# A helix and a strand against a phage tail protein

The binder covered a stretch of β-sheet on the minor tail protein of Turbidovirus, where methionine, valine and tyrosine side chains lay beside an exposed strand edge. This 94-residue minibinder laid its first helix across the sheet and paired a short strand with that edge. All structures and binding effects described here were computed rather than measured.

Target sequence: MLFETMIQVVTANAGTMEVYYLMASDYDLDTQAGRDAAVAAIESLADNPDVQVYSIALNVIDTPQRPNGEVVKRQRMAQATTPGDYTPFWDLLGPPVS

Starting binder: SKEELKEIVLEKLKQAIIQAAMDYSLLKFYENGGSLHKMTFPASEDAKEPFGDDFIRSIAEELLKIEKDVKDEDVKEDYKKVKELLDKLNKIDN

Predicted complex (target, then binder):
Amino acid sequence: MLFETMIQVVTANAGTMEVYYLMASDYDLDTQAGRDAAVAAIESLADNPDVQVYSIALNVIDTPQRPNGEVVKRQRMAQATTPGDYTPFWDLLGPPVS
Amino acid sequence: SKEELKEIVLEKLKQAIIQAAMDYSLLKFYENGGSLHKMTFPASEDAKEPFGDDFIRSIAEELLKIEKDVKDEDVKEDYKKVKELLDKLNKIDN
Repeated sequence: MLFETMIQVVTANAGTMEVYYLMASDYDLDTQAGRDAAVAAIESLADNPDVQVYSIALNVIDTPQRPNGEVVKRQRMAQATTPGDYTPFWDLLGPPVS
Repeated sequence: SKEELKEIVLEKLKQAIIQAAMDYSLLKFYENGGSLHKMTFPASEDAKEPFGDDFIRSIAEELLKIEKDVKDEDVKEDYKKVKELLDKLNKIDN
């Protein structure tokens, strides 16, 4: 089973909509320091007055195997606001290990 | 009223394009071995206001152009909803 954790930030500016990725490999979301760094990166995107943030979502993805042997993608998601309350993210992940 | 219905459909379409873009981007992230940093969905040249009706329609149309070869069930369902809402919006304008 493969676990992957990432934050997607959906933005719009003049002429484009963009989806940014903040990955667990770049931000250790099991730690408080990594969570703080991820929040800082999200809020840096949101501080640009030319950019509107549409959505901020934490995704936790794995590939459980059903009893019939079928492998499926399972995505759990929490959303936050900008500048915002990221409690839904931390509720989904649980307490940090450090 | 017609204006109120249009605003409701536009808000639903906005949420649908957000979901579709997120799910498509996640698919492409895995297809590229986790090396993507962002994806960009350009609006057409005549959709000049990035948060207005024309921008949202243009993003919806761009997403639907890339749907042709998509096999992921979540992305297919997202795109079906985008198409349904875009069609509904176009009928309101007529």

Each trial was compared with the parent sequence, the best design up to that point. Substitution positions refer to the binder.

## The first helix and the paired strand

Trial 1 changed M to G at position 22 and K to W at position 38. The methionine had rested against target Q8 and V10, while the lysine formed a salt bridge with target E18 and touched Y20. The modelled interaction got weaker. Glycine made only a backbone hydrogen bond to target Y21, and tryptophan kept Y20 but lost the bridge. Either loss may have mattered.

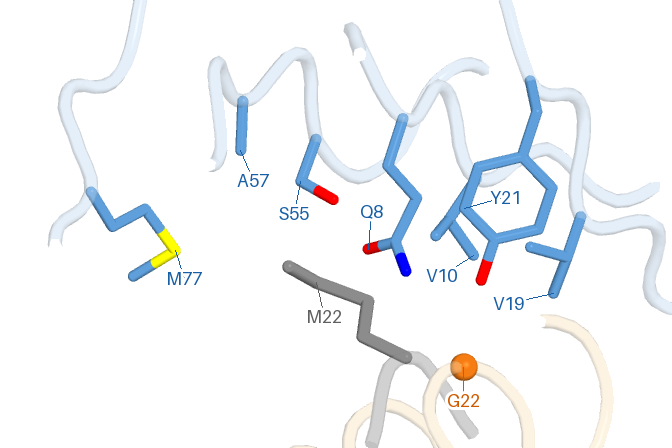
M to G at position 22 near target Q8, V10 and Y21, with the old side chain gray, the new orange and target residues blue. The close-ups each come from a single predicted structure, whose polar contacts are dashed; a bond that most other predictions lack is treated as absent in the text.

Trial 2 combined I to P at position 17 with F to H at position 41. The isoleucine had grazed target M17, which the phenylalanine held through both packing and a backbone hydrogen bond. The variant came out far behind in the prediction and could not be placed reliably. Proline may have disrupted the helix, and histidine is a more polar partner for methionine.

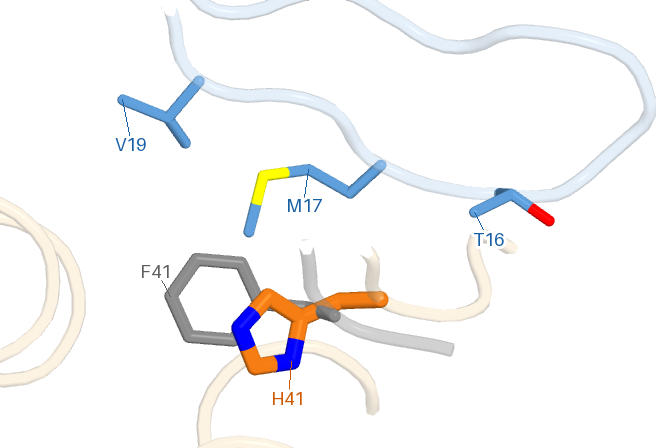
F to H at position 41, beside target T16, M17 and V19.

Trial 3 made four substitutions: F to V at position 29, L to M at 36, K to W at 38 and A to H at 43. The old residues had touched, respectively, target M6, Y21 and M23; Y21, faintly; E18 and Y20; and G15. The modelled interface deteriorated sharply. With no dependable binding arrangement, the blame could not be assigned.

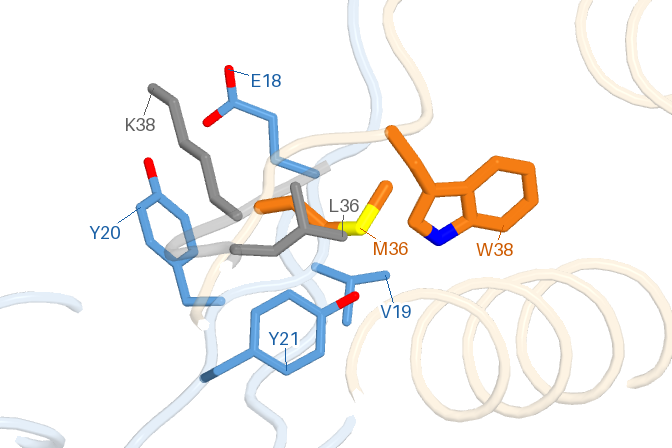
K to W at position 38 and L to M at 36, overlaid on the earlier pose near target E18, V19, Y20 and Y21.

## The helix over the sheet

Trial 4 changed S to D at position 25, where serine had touched target V19 and Y21 and shared a backbone hydrogen bond with Y21. The variant was predicted to bind more tightly and became the parent sequence. Aspartate formed a side-chain hydrogen bond with Y21, plausibly because a carboxylate is a good acceptor for a tyrosine hydroxyl. Binder I18 and Q19 also gained hydrogen bonds to target Q8 and Q75, respectively, while binder M22 left Q8 and V10.

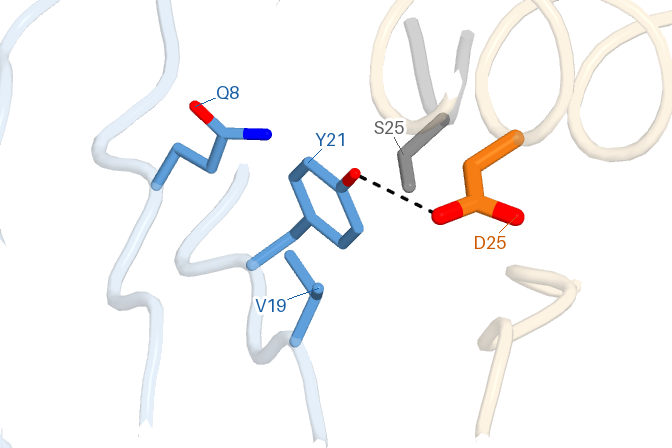
S to D at position 25, with target Q8, V19 and Y21.

Trial 5 brought K to R at position 2, M to L at 22, Y to E at 30 and M to V at 39. Position 2 had no lasting contact, 22 lay against target M6, Y21 and N59, 30 hydrogen-bonded to target E4, and 39 skimmed the strand edge. The modelled interface improved, and all four were carried forward. Leucine retained Y21 and N59, glutamate touched target L2, and valine made a backbone hydrogen bond with target V19. Binder D74 gained a salt bridge with target K73. Valine's preference for strands may have helped, though no substitution was isolated.

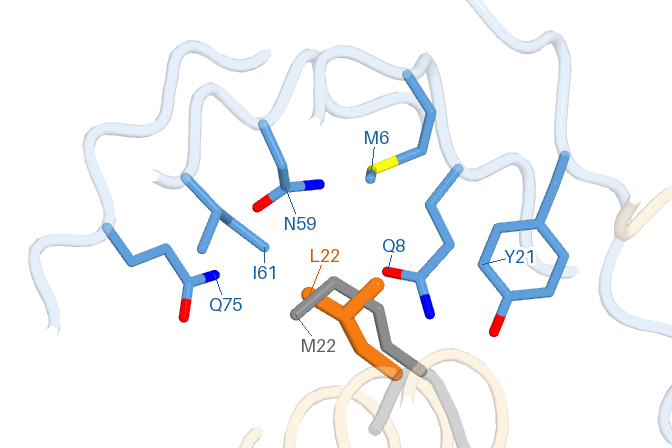
M to L at position 22, among target M6, Y21 and N59.

Trial 6 changed E to K at position 11 and D to A at 25, residues that had hydrogen-bonded to target Y54 and Y21, respectively. This design came out behind in the prediction. The binder shifted, lysine found no stable partner, and alanine touched target V19 with only a backbone bond to Y21. Losing the acidic acceptors for these tyrosines was a likely cost.

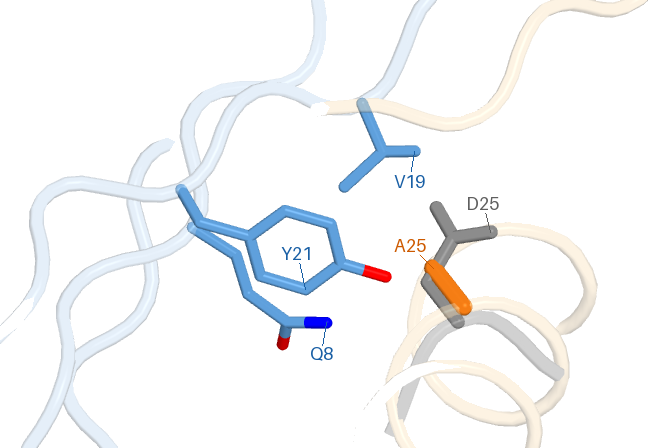
D to A at position 25 near target V19 and Y21, with the old binder overlaid on the new pose.

## Both sides of the strand edge

Trial 7 paired A to Y at position 21 with F to Q at 41. The alanine had brushed target Y21, and the phenylalanine had covered target M17 and V19. Predicted binding was much weaker. The new tyrosine reached M17, while glutamine kept the backbone bond there but lost the side-chain packing. Removing that hydrophobic cover may have hurt, as may the extra bulk at 21.

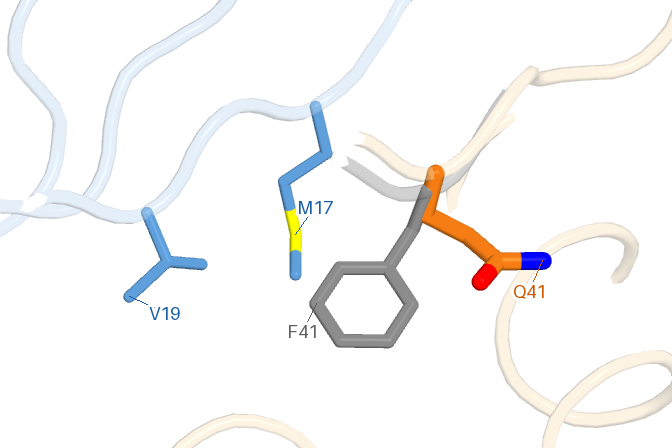
F to Q at position 41, next to target M17 and V19.

Trial 8 changed F to Y at position 29 and K to M at 38. In the parent sequence, these residues had only grazed target E4 and leaned on target Y20, respectively. The modelled interaction got stronger, and both substitutions were kept. Tyrosine settled against target M23, and methionine lay along E18 and Y20. The lysine's salt bridge had already disappeared, so an uncharged chain probably gave up little, although either substitution could have supplied the gain.

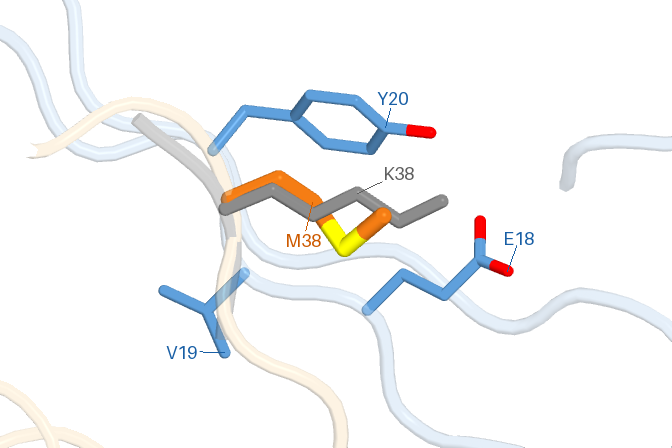
K to M at position 38, alongside target E18, V19 and Y20.

## The helix end and adjoining loop

Trial 9 changed L to N at position 26, a contact with target M6. The variant was predicted to bind far more weakly. Asparagine hydrogen-bonded to target Q8 and Q75, but the binder moved and lost the hydrogen bonds from its own E11, I18 and Q19. The new polar contacts apparently could not replace a leucine seated against methionine.

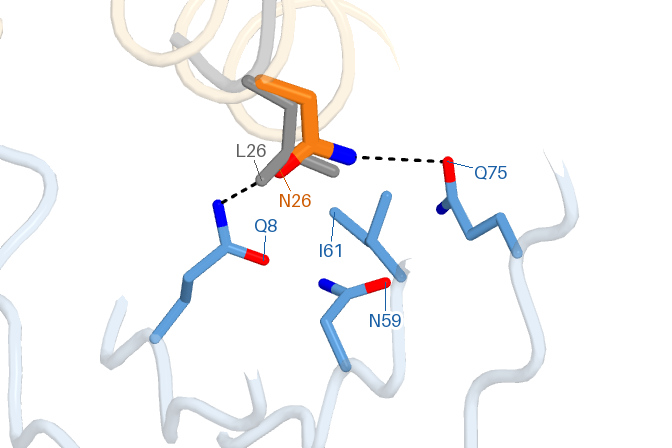
L to N at position 26 near target Q8 and Q75, with the old binder overlaid on the new pose.

Trial 10 combined Q to I at position 15, which had brushed target Y54, with H to Q at 37, whose backbone bonded to target Y21. The prediction was essentially unchanged, and the parent sequence stayed. Isoleucine made no persistent contact, and glutamine preserved the backbone bond, which needs no particular side chain.

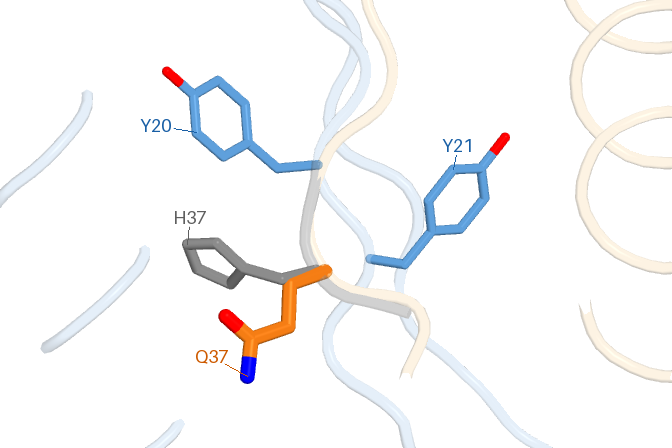
H to Q at position 37, beside target Y20 and Y21.

Trial 11 changed K to Q at position 14 and L to Y at 26, which had rested on target Y54 and M6, respectively. The modelled interface deteriorated greatly, leaving no trustworthy placement. Tyrosine may have been too large for the leucine's site, but the substitution at 14 could also have contributed.

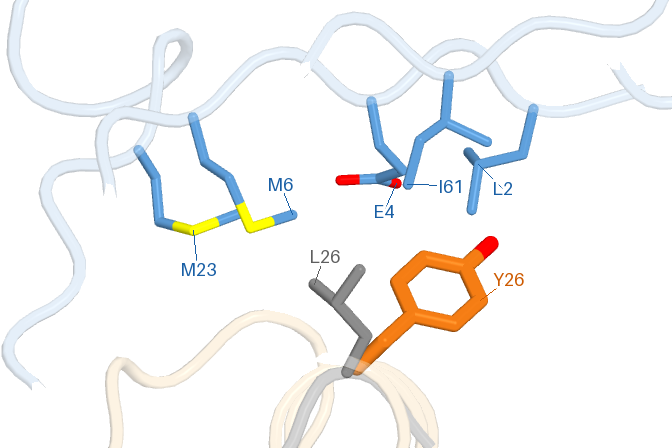
L to Y at position 26, near target M6, M23 and I61.

Trial 12 changed L to V at position 36, a loop residue nestled against target Y21 and M23. The modelled interaction weakened. Valine only just reached Y21, suggesting that it was too short to span both partners.

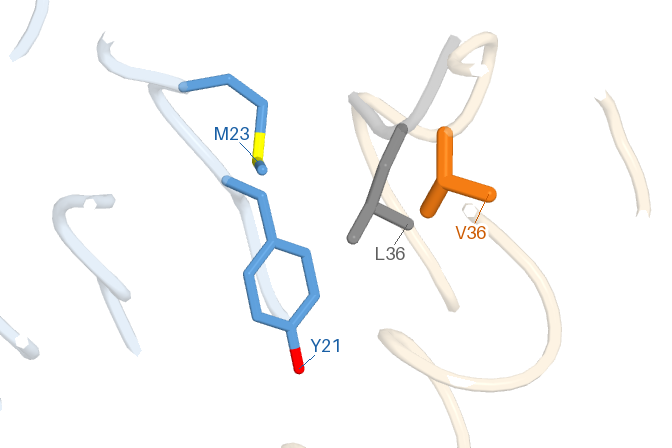
L to V at position 36, with target Y21 and M23.

Trial 13 again changed H to Q at position 37, the backbone partner of target Y21, now with Y to I at 79, which had no regular target contact. Predicted binding held about level, and neither was adopted. The backbone bond survived, although binder L36 lost touch with target M23.

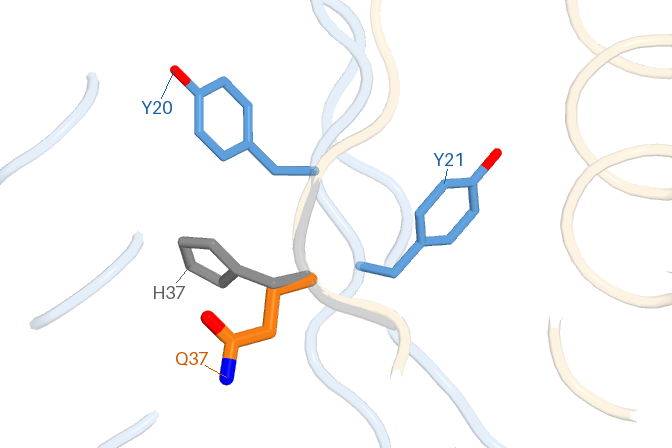
H to Q at position 37, near target Y20 and Y21.

Trial 14 changed N to S at position 32, a first-helix residue with no sustained target contact. The design fell far behind in the prediction and had no reliable docking arrangement. The contacts did not explain this.

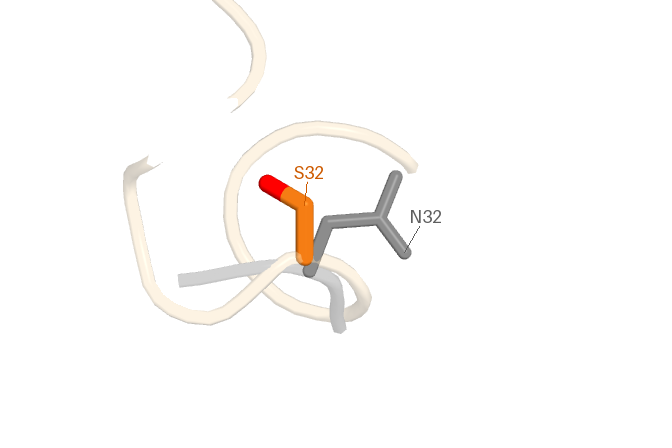
N to S at position 32, overlaid on the earlier pose, with no target residue close enough to draw.

Trial 15 tested H to Q at position 37 alone, again at the backbone link to target Y21. Predicted binding weakened markedly. The link was lost, and binder F51 left target M17. Because the same substitution had been tolerated in combinations, the result was hard to attribute to glutamine's chemistry.

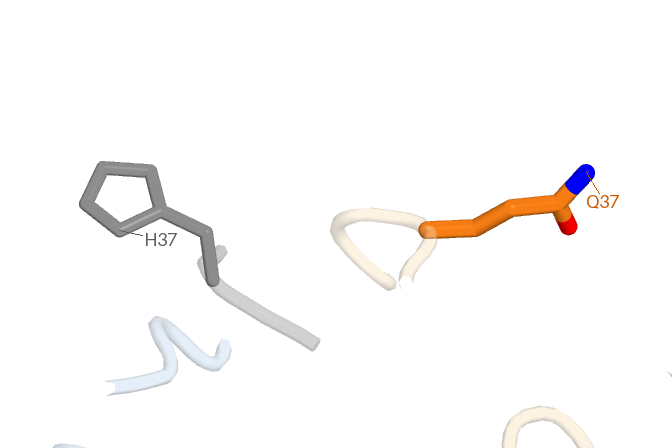
H to Q at position 37, with the old binder overlaid on the new pose and no target residue close enough to draw.

## The binder core and strand flanks

Trial 16 changed L to S at position 13, which had no consistent contact with the target. The modelled interaction got much weaker, and the binder's placement became uncertain. Leucine may have supported the binder's own fold, something target contacts would not reveal.

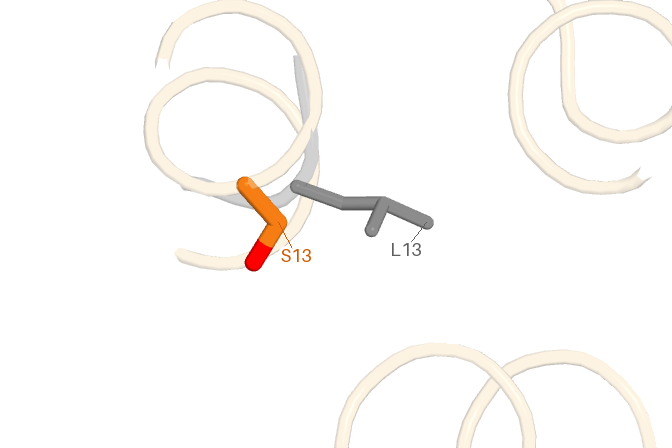
L to S at position 13, overlaid on the earlier pose, with no target residue close enough to draw.

Trial 17 changed L to F at position 36, M to L at 38, V to M at 39 and F to S at 41. Together, the old residues had lined target M17 through Y21 and touched M23. The variant came out far behind in the prediction. Positions 36 and 38 still packed against the target, but backbone bonds at 37, 39 and 41 vanished. The strand pairing had probably loosened.

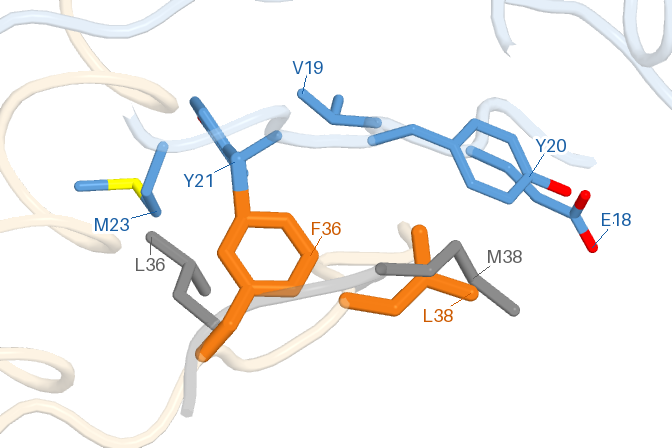
M to L at position 38 and L to F at 36, beside target V19, Y20, Y21 and M23.

Trial 18 combined L to A at position 36, which had touched target Y21 and M23, with A to E at 43, whose backbone bonded to target G15. Predicted binding dropped steeply. Alanine lost its hold on the target, glutamate touched G15 without the bond, and binder H37 lost its bond to Y21. Both ends of the strand appeared to have slipped.

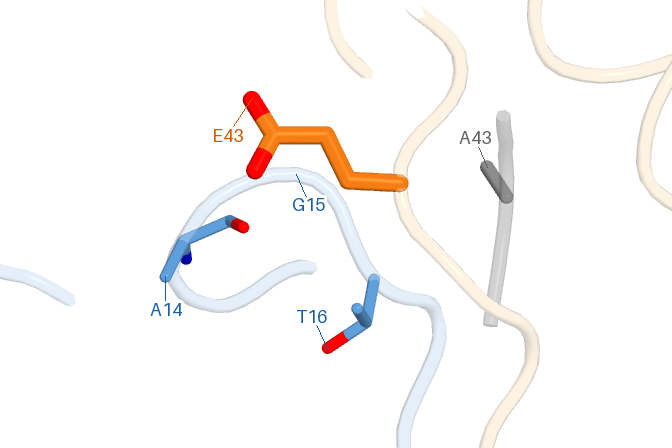
A to E at position 43, near target A14, G15 and T16.

Trial 19 changed F to L at position 55, where the second helix covered target A12, G15, T16 and M17. The modelled interface deteriorated substantially. Leucine only skimmed this turn and no longer reached M17, suggesting that the ring's breadth mattered.

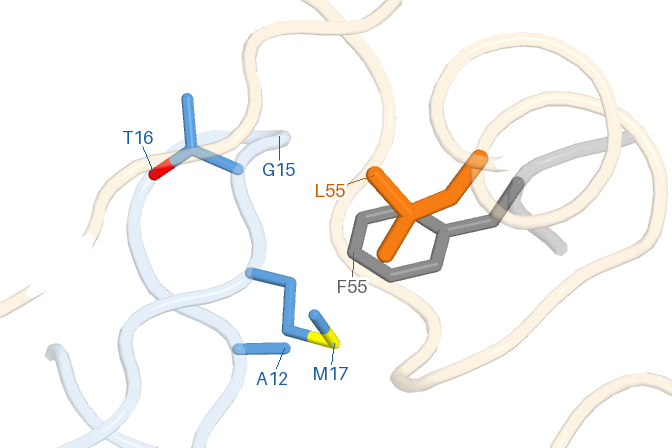
F to L at position 55, against target A12, G15, T16 and M17.

## What this surface wants from a binder

The best design came from trial 8 and was predicted to bind much more tightly than the start, with a confidently modelled interface. It carried R2, L22, D25, Y29, E30, M38 and V39.

Final binder: SREELKEIVLEKLKQAIIQAALDYDLLKYEENGGSLHMVTFPASEDAKEPFGDDFIRSIAEELLKIEKDVKDEDVKEDYKKVKELLDKLNKIDN

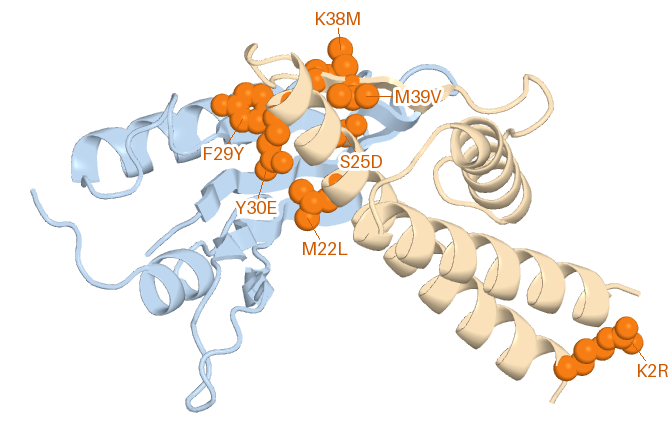
The final complex, with the target pale blue, the binder pale orange and side chains that differ from the start as orange spheres.

The predictions favored backbone pairing from binder positions 37, 39, 41 and 43 to target Y21, V19, M17 and G15, surrounded by hydrophobic cover. Phenylalanine at 55 and leucines at 26 and 36 had the clearest support, each from a single substitution. Binder F41 and F51 also covered target M17, and every variant that replaced F41 fared badly, though always alongside other changes.

Among polar contacts, the predictions favored aspartate at 25 facing target Y21, with less direct support for glutamate at 11 facing target Y54. Binder L22, Y29, M38 and V39 belonged to successful combinations, without individual proof.

The models argued against asparagine at 26, shorter side chains at 36 or 55, and changes that loosened the strand pairing. They also favored retaining binder L13 and N32, even though neither steadily touched the target.